Shaping a minibinder against an ECF sigma factor

The binder covers a mostly helical surface of the target, where hydrophobic side chains lie among charged and polar ones. That target is an RNA polymerase sigma-70 factor of the ECF subfamily from Bacillales, possibly just one domain of it. All structures and outcomes here come from computation, and none from experiment.

Target sequence: MSYSTQIVELAIAGNKQAFEQLLKFESEKLYKIAFLHMRNKEDALDVLQEATYKAYTSIHQLKSPAFFSTWLVKILIRTAYKELERKKKMIQLPEETILFILESNQELDPSIDLSEALAFLNVDYRNVITL

Starting binder, 92 residues: SRKEEIKLKLELIKEFEKIAEKYIKKFEKVKDDPKAVEKLKKEIRKDLRKLFKKYKSVVKMPEEPIDFLIDIIAEGDVNEVLIVLAYLLANQ

This is the structural model for those sequences.
Amino acid sequence: MSYSTQIVELAIAGNKQAFEQLLKFESEKLYKIAFLHMRNKEDALDVLQEATYKAYTSIHQLKSPAFFSTWLVKILIRTAYKELERKKKMIQLPEETILFILESNQELDPSIDLSEALAFLNVDYRNVITL
Amino acid sequence: SRKEEIKLKLELIKEFEKIAEKYIKKFEKVKDDPKAVEKLKKEIRKDLRKLFKKYKSVVKMPEEPIDFLIDIIAEGDVNEVLIVLAYLLANQ
Repeated sequence: MSYSTQIVELAIAGNKQAFEQLLKFESEKLYKIAFLHMRNKEDALDVLQEATYKAYTSIHQLKSPAFFSTWLVKILIRTAYKELERKKKMIQLPEETILFILESNQELDPSIDLSEALAFLNVDYRNVITL
Repeated sequence: SRKEEIKLKLELIKEFEKIAEKYIKKFEKVKDDPKAVEKLKKEIRKDLRKLFKKYKSVVKMPEEPIDFLIDIIAEGDVNEVLIVLAYLLANQ
């Protein structure tokens, strides 16, 4: 069972621990989507970190708590496309990402440690307030 | 079957793409006119309701997700909205 909308409401109101728990639940899917776009671990983790920061600073704008997961995916995709554009790389057609999302659970880089990705998120939260 | 379900969802996404591309062009032409924007949102909502009803065997799409998709289309990014749609369909 996933998290309740009540936890999302707390995150919208500024509760940092609620936001961290939501991201821990979502981070595996977000990382996999980022990796499909960026095609390497370091860039995917950078995109995930930046998207997480953007989500934290803008979650008060989320009008419907039920949409947190979809809203977060939108921020991640937008962040990935912006980074690909900044690096002057071709933005890929979405077909592979769409198939991954519809089929679920296919690993593209089995060497990635999800605990490592989550650790990046936790460190990032300590530094988010400085911005 | 699961393979048939995915095939139908891909067909839905391709039809959705055609609708999104049509309306993105229309939103660009009227982006400075709030009344025209709201009229277009009502028009595309009808088209999306019709599309999702056609595929009701593999999708239930309440009004709030439809409105979320429309907002992304109004912002003009086809690839973004297709991926978001895929995510919504996968959680059916």

Each candidate edits the best design so far, initially this starting binder, and is compared with it. Edited positions always belong to the binder.

What does P to M at position 65 do? The proline, in the binder's third helix, rests against target F67. The candidate is predicted to bind far more weakly and is dropped. It finds no reliable placement on the target, so contacts cannot explain the loss.

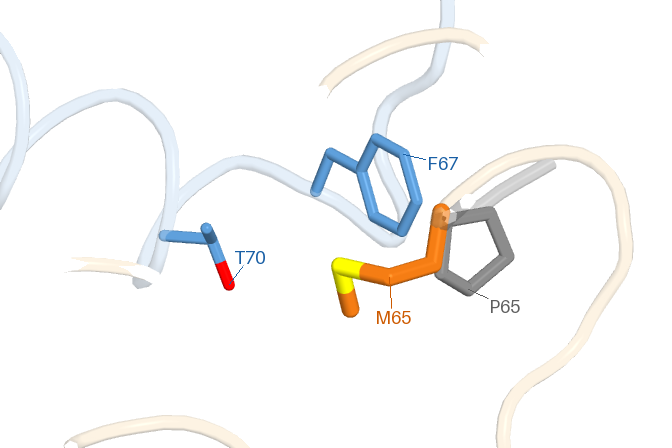
P to M at position 65, overlaid on the earlier pose near target F67 and T70, with the old side chain gray, the new one orange and target residues blue. Dashes in these pictures mark polar contacts in a single prediction; the discussion ignores those that don't recur across predictions.

How about E to R at position 75 with L to K at position 89? The glutamate forms a salt bridge with target R78, while the leucine grazes target L102. The pair is predicted to destabilize the complex severely. No dependable pose emerges. An arginine facing R78 could turn attraction into repulsion, though the lysine may share the blame.

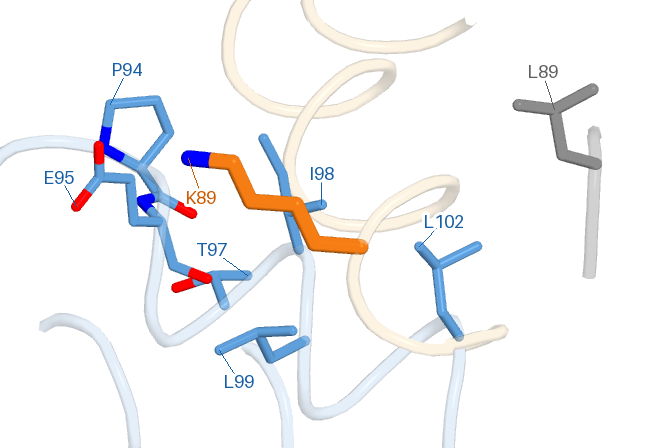
L to K at position 89, overlaid on the earlier pose near target I98, L99 and L102.

What follows from A to I at position 86? This fourth-helix alanine nestles against target I98, I101 and L102. The edit is expected to hurt badly, leaving no credible binding arrangement. Isoleucine suits hydrophobic neighbors chemically, but its branched side chain probably needs more room than they leave.

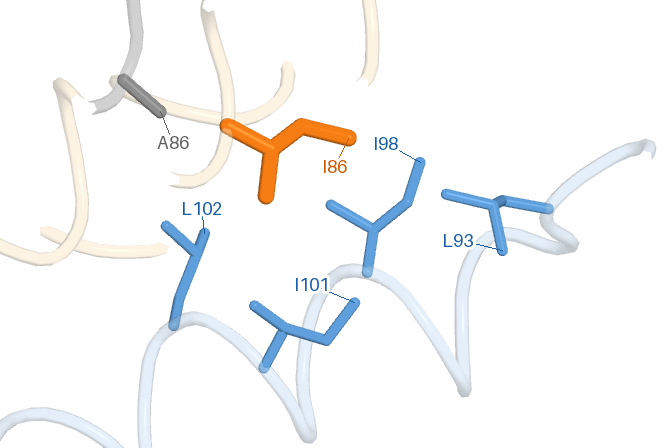
A to I at position 86, with target I98, I101 and L102.

What happens with R to K at position 2 and L to K at position 82? The arginine, in the first helix, hydrogen-bonds to the backbone of target E103, and the fourth-helix leucine skims target I98. This candidate is predicted to bind far more tightly and becomes the best design so far. Binder K2 only brushes target S104 and N105, but K82 lies along target I98 and forms a salt bridge with E95. Lysine's hydrocarbon stem and charged tip plausibly suit this mixed patch, although neither edit is tested alone.

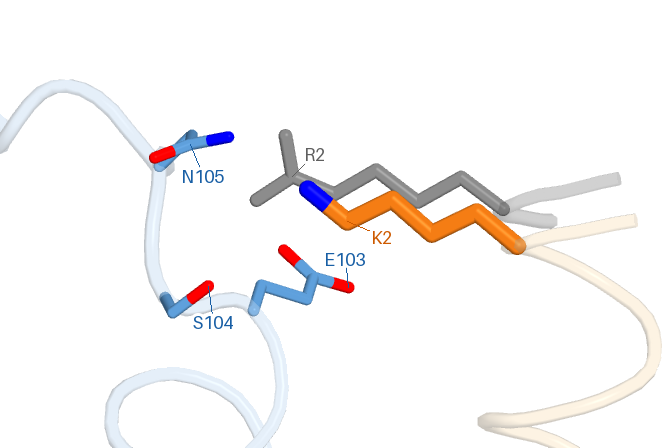
R to K at position 2, with target E103, S104 and N105.

Where does F to A at position 68 lead? In the updated design, this third-helix phenylalanine meets target F67, T70 and W71. Binding is predicted to weaken sharply, and the binder has no trustworthy pose. A methyl group presumably cannot replace the broad ring among these largely aromatic neighbors.

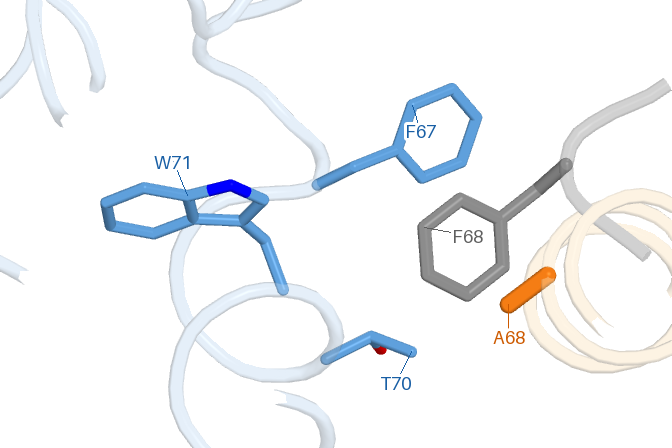
F to A at position 68, with target F67, T70 and W71.

How does A to I at position 86 fare alongside the two new lysines? Here the alanine contacts target I98 and L102. Again the edit is predicted to destabilize the complex greatly, with no settled placement. The repetition supports the idea of a cramped site.

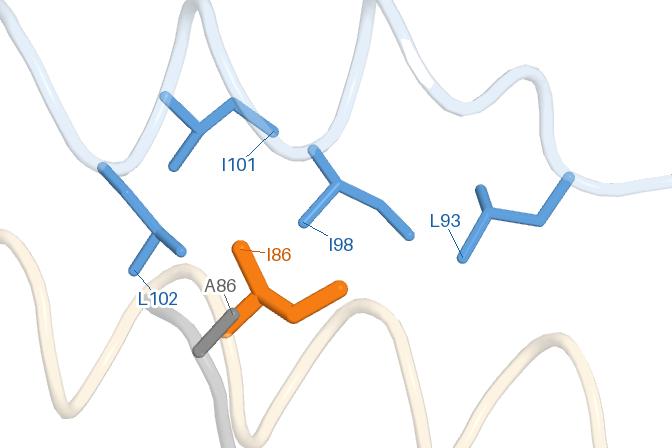
A to I at position 86, with target L93, I98, I101 and L102.

What about L to Q at position 10 with I to V at position 13? In the first helix, the leucine leans on target L99 and L102, and the isoleucine on target I98. Together the edits are predicted to weaken binding. The glutamine makes only glancing contact, and the valine has no consistent partner. A more polar side chain and a shorter one likely cover this hydrophobic patch less well.

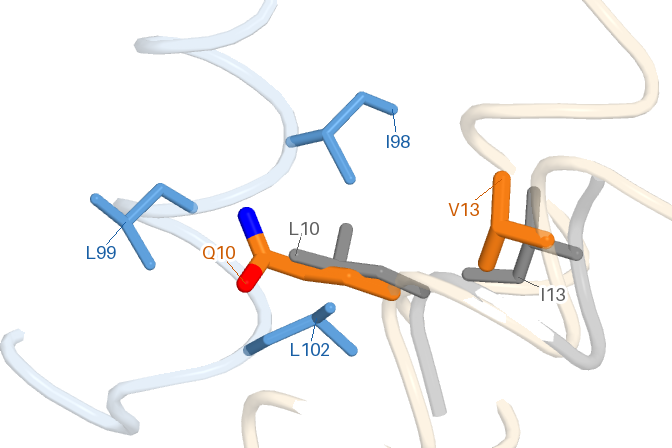
L to Q at position 10 and I to V at position 13, with target I98, L99 and L102.

What is the effect of I to M at position 83? The isoleucine, in the fourth helix, sits among target I77, P94 and T97. The candidate is predicted to bind much more weakly. Methionine keeps those partners and reaches target I98, but binder N79, V84 and A86 lose touch with target P94, T70 and L102, respectively. The longer chain may unseat the surrounding helix.

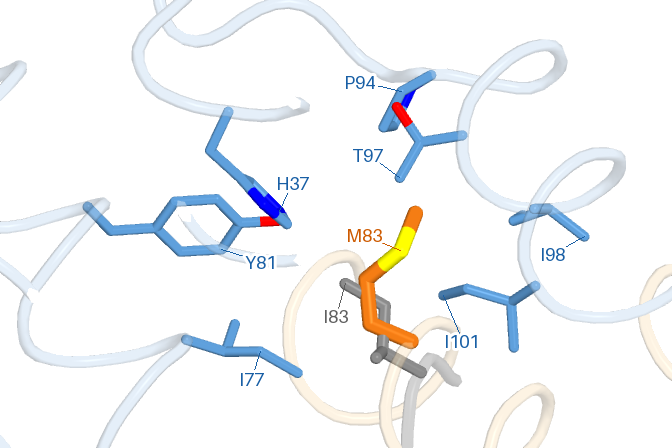
I to M at position 83, with target I77, P94, T97 and I98.

How do I to M at position 72 and L to R at position 89 work together? The third-helix isoleucine lies against target K74, and the leucine has marginal contact with target L102. They are expected to hurt greatly, and no convincing pose remains. Both candidates with a positive charge at position 89 fare poorly, perhaps because L102 offers it no partner, but each carries another edit.

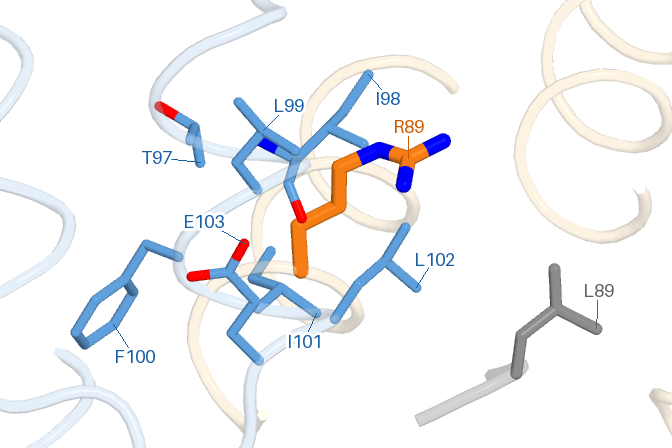
L to R at position 89, overlaid on the earlier pose near target I98, I101 and L102.

What comes of E to D at position 64? The glutamate, in the third helix, rests on target F67. Predicted binding is essentially unchanged, so the glutamate stays. The shorter aspartate hardly reaches F67, but binder E63 now contacts target A66 and F67 and hydrogen-bonds to S64, possibly compensating.

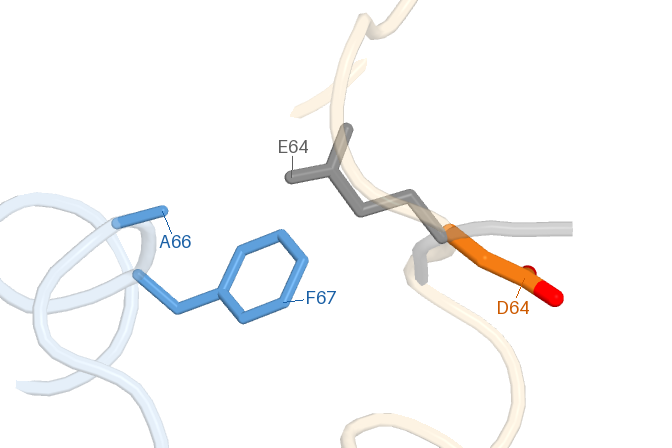
E to D at position 64, with target A66 and F67.

What if I to L at position 83 accompanies A to I at position 86? The original isoleucine touches target I77, P94 and T97, and the alanine target I98 and L102. Binding is predicted to weaken drastically, with no reliable docking arrangement. Isoleucine at 86 does this unaided, so little can be inferred about leucine at 83.

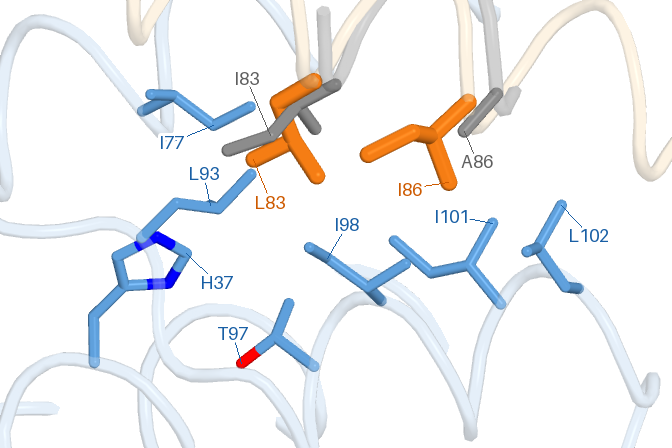
I to L at position 83 and A to I at position 86, with target I77, T97, I98 and L102.

How does L to M at position 10 compare? The leucine contacts target L99 and L102. The candidate is predicted to bind more weakly. Methionine keeps L102 but trades L99 for I98, suggesting that leucine's branched shape matters as well as its hydrophobicity.

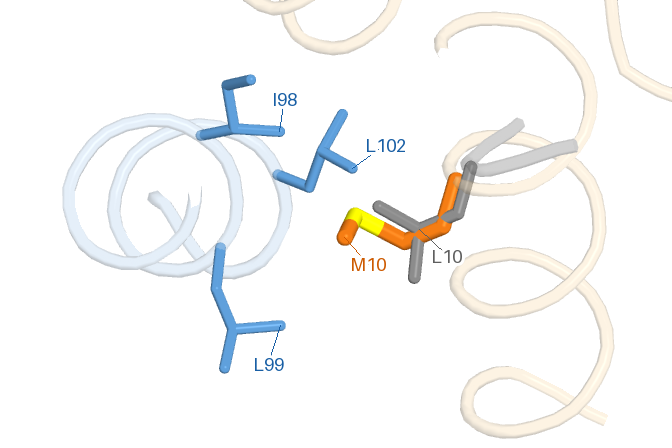
L to M at position 10, with target I98, L99 and L102.

What results from L to N at position 10 with E to L at position 64? The original leucine covers target L99 and L102, and the glutamate meets target F67. The combination is predicted to destabilize the complex substantially. Asparagine merely skims target I98, L99 and L102, while the new leucine finds no lasting contact. Binder I83, A86 and Y87 also lose hydrophobic contacts. A short polar residue likely fits this patch poorly, though the two effects cannot be separated.

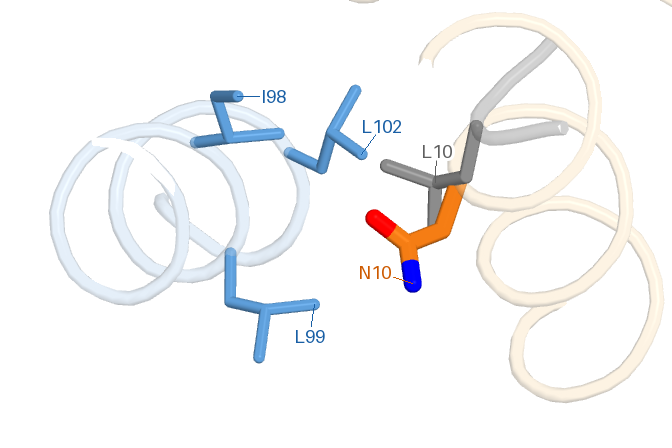
L to N at position 10, with target I98, L99 and L102.

What do P to M at position 65 and Y to D at position 87 do together? The proline touches target F67. The fourth-helix tyrosine hydrogen-bonds to target K29 and S69 and lies against T70, V73 and I101. The pair is predicted to strengthen binding, and both edits are carried forward. Methionine keeps the F67 contact, while aspartate forms a salt bridge with target K29 and a hydrogen bond with T70. That charge pairing may outweigh the lost ring. Methionine alone fares badly in the starting binder, which points toward the aspartate, but the intervening lysine edits leave the credit uncertain.

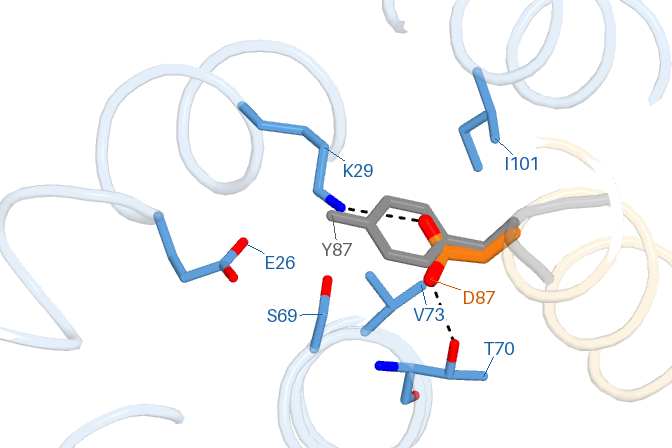
Y to D at position 87, with target K29, S69, T70 and V73.

How about L to K at position 10 with A to L at position 86? The leucine touches target L99 and L102, and the alanine target I98 and L102. These edits are expected to hurt severely, and the binder lacks a dependable placement. Charge against a hydrophobic patch, bulk in a tight space, or both could be responsible.

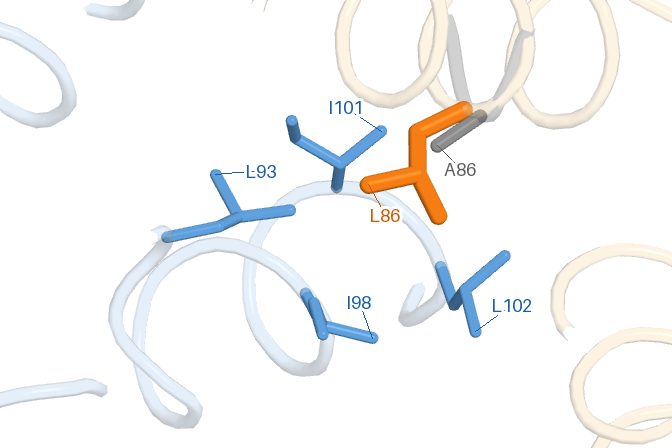
A to L at position 86, with target I98, I101 and L102.

What does I to A at position 72 do? The isoleucine lies against target K74. This candidate is predicted to bind more tightly, and the edit is kept. Alanine has no persistent target contact, but binder E75 gains a salt bridge with target K74, and binder D71 one with target K63. Binder L88 regains contact with target F67, while binder M65 loses it. Removing bulk probably frees K74 to reach the glutamate.

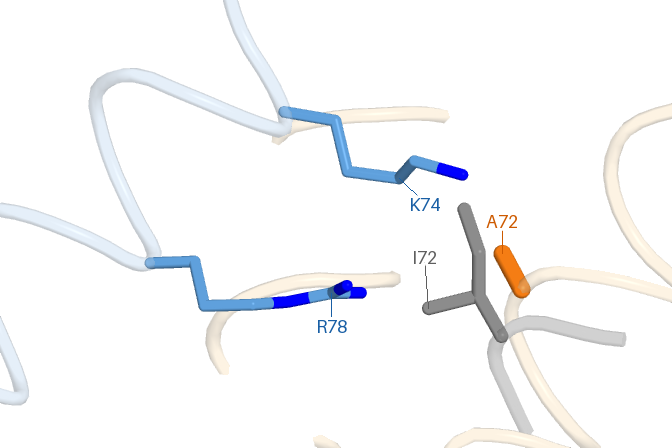
I to A at position 72, with target K74 and R78.

The best design overall carries K2, M65, A72, K82 and D87, and is predicted to bind far more tightly than the starting binder.

Final sequence: SKKEEIKLKLELIKEFEKIAEKYIKKFEKVKDDPKAVEKLKKEIRKDLRKLFKKYKSVVKMPEEMIDFLIDAIAEGDVNEVKIVLADLLANQ

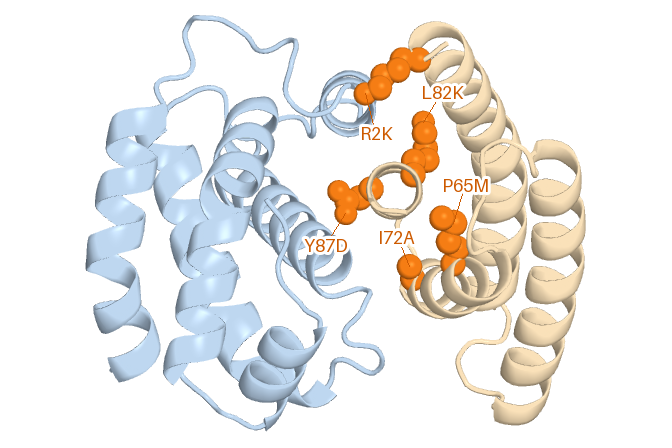
The final complex, with the target pale blue, the binder pale orange and side chains that differ from the start as orange spheres.

The predictions favor closely fitted hydrophobic side chains on the binder: an aromatic ring at 68 against target F67, T70 and W71, isoleucine at 83 among I77, P94 and T97, leucine at 10 on L99 and L102, and a small alanine at 86 beside I98 and L102.

Around these, they favor complementary charges: binder K82 by target E95, binder D87 by target K29, and binder E75 by target K74 and R78, with a small residue at 72 leaving room. Support for K82 and D87 comes only from paired edits. The predictions argue against enlarging 86, trimming 68 and placing methionine at 10 or 83, and more tentatively against polar residues at 10 and positive charge at 75 or 89.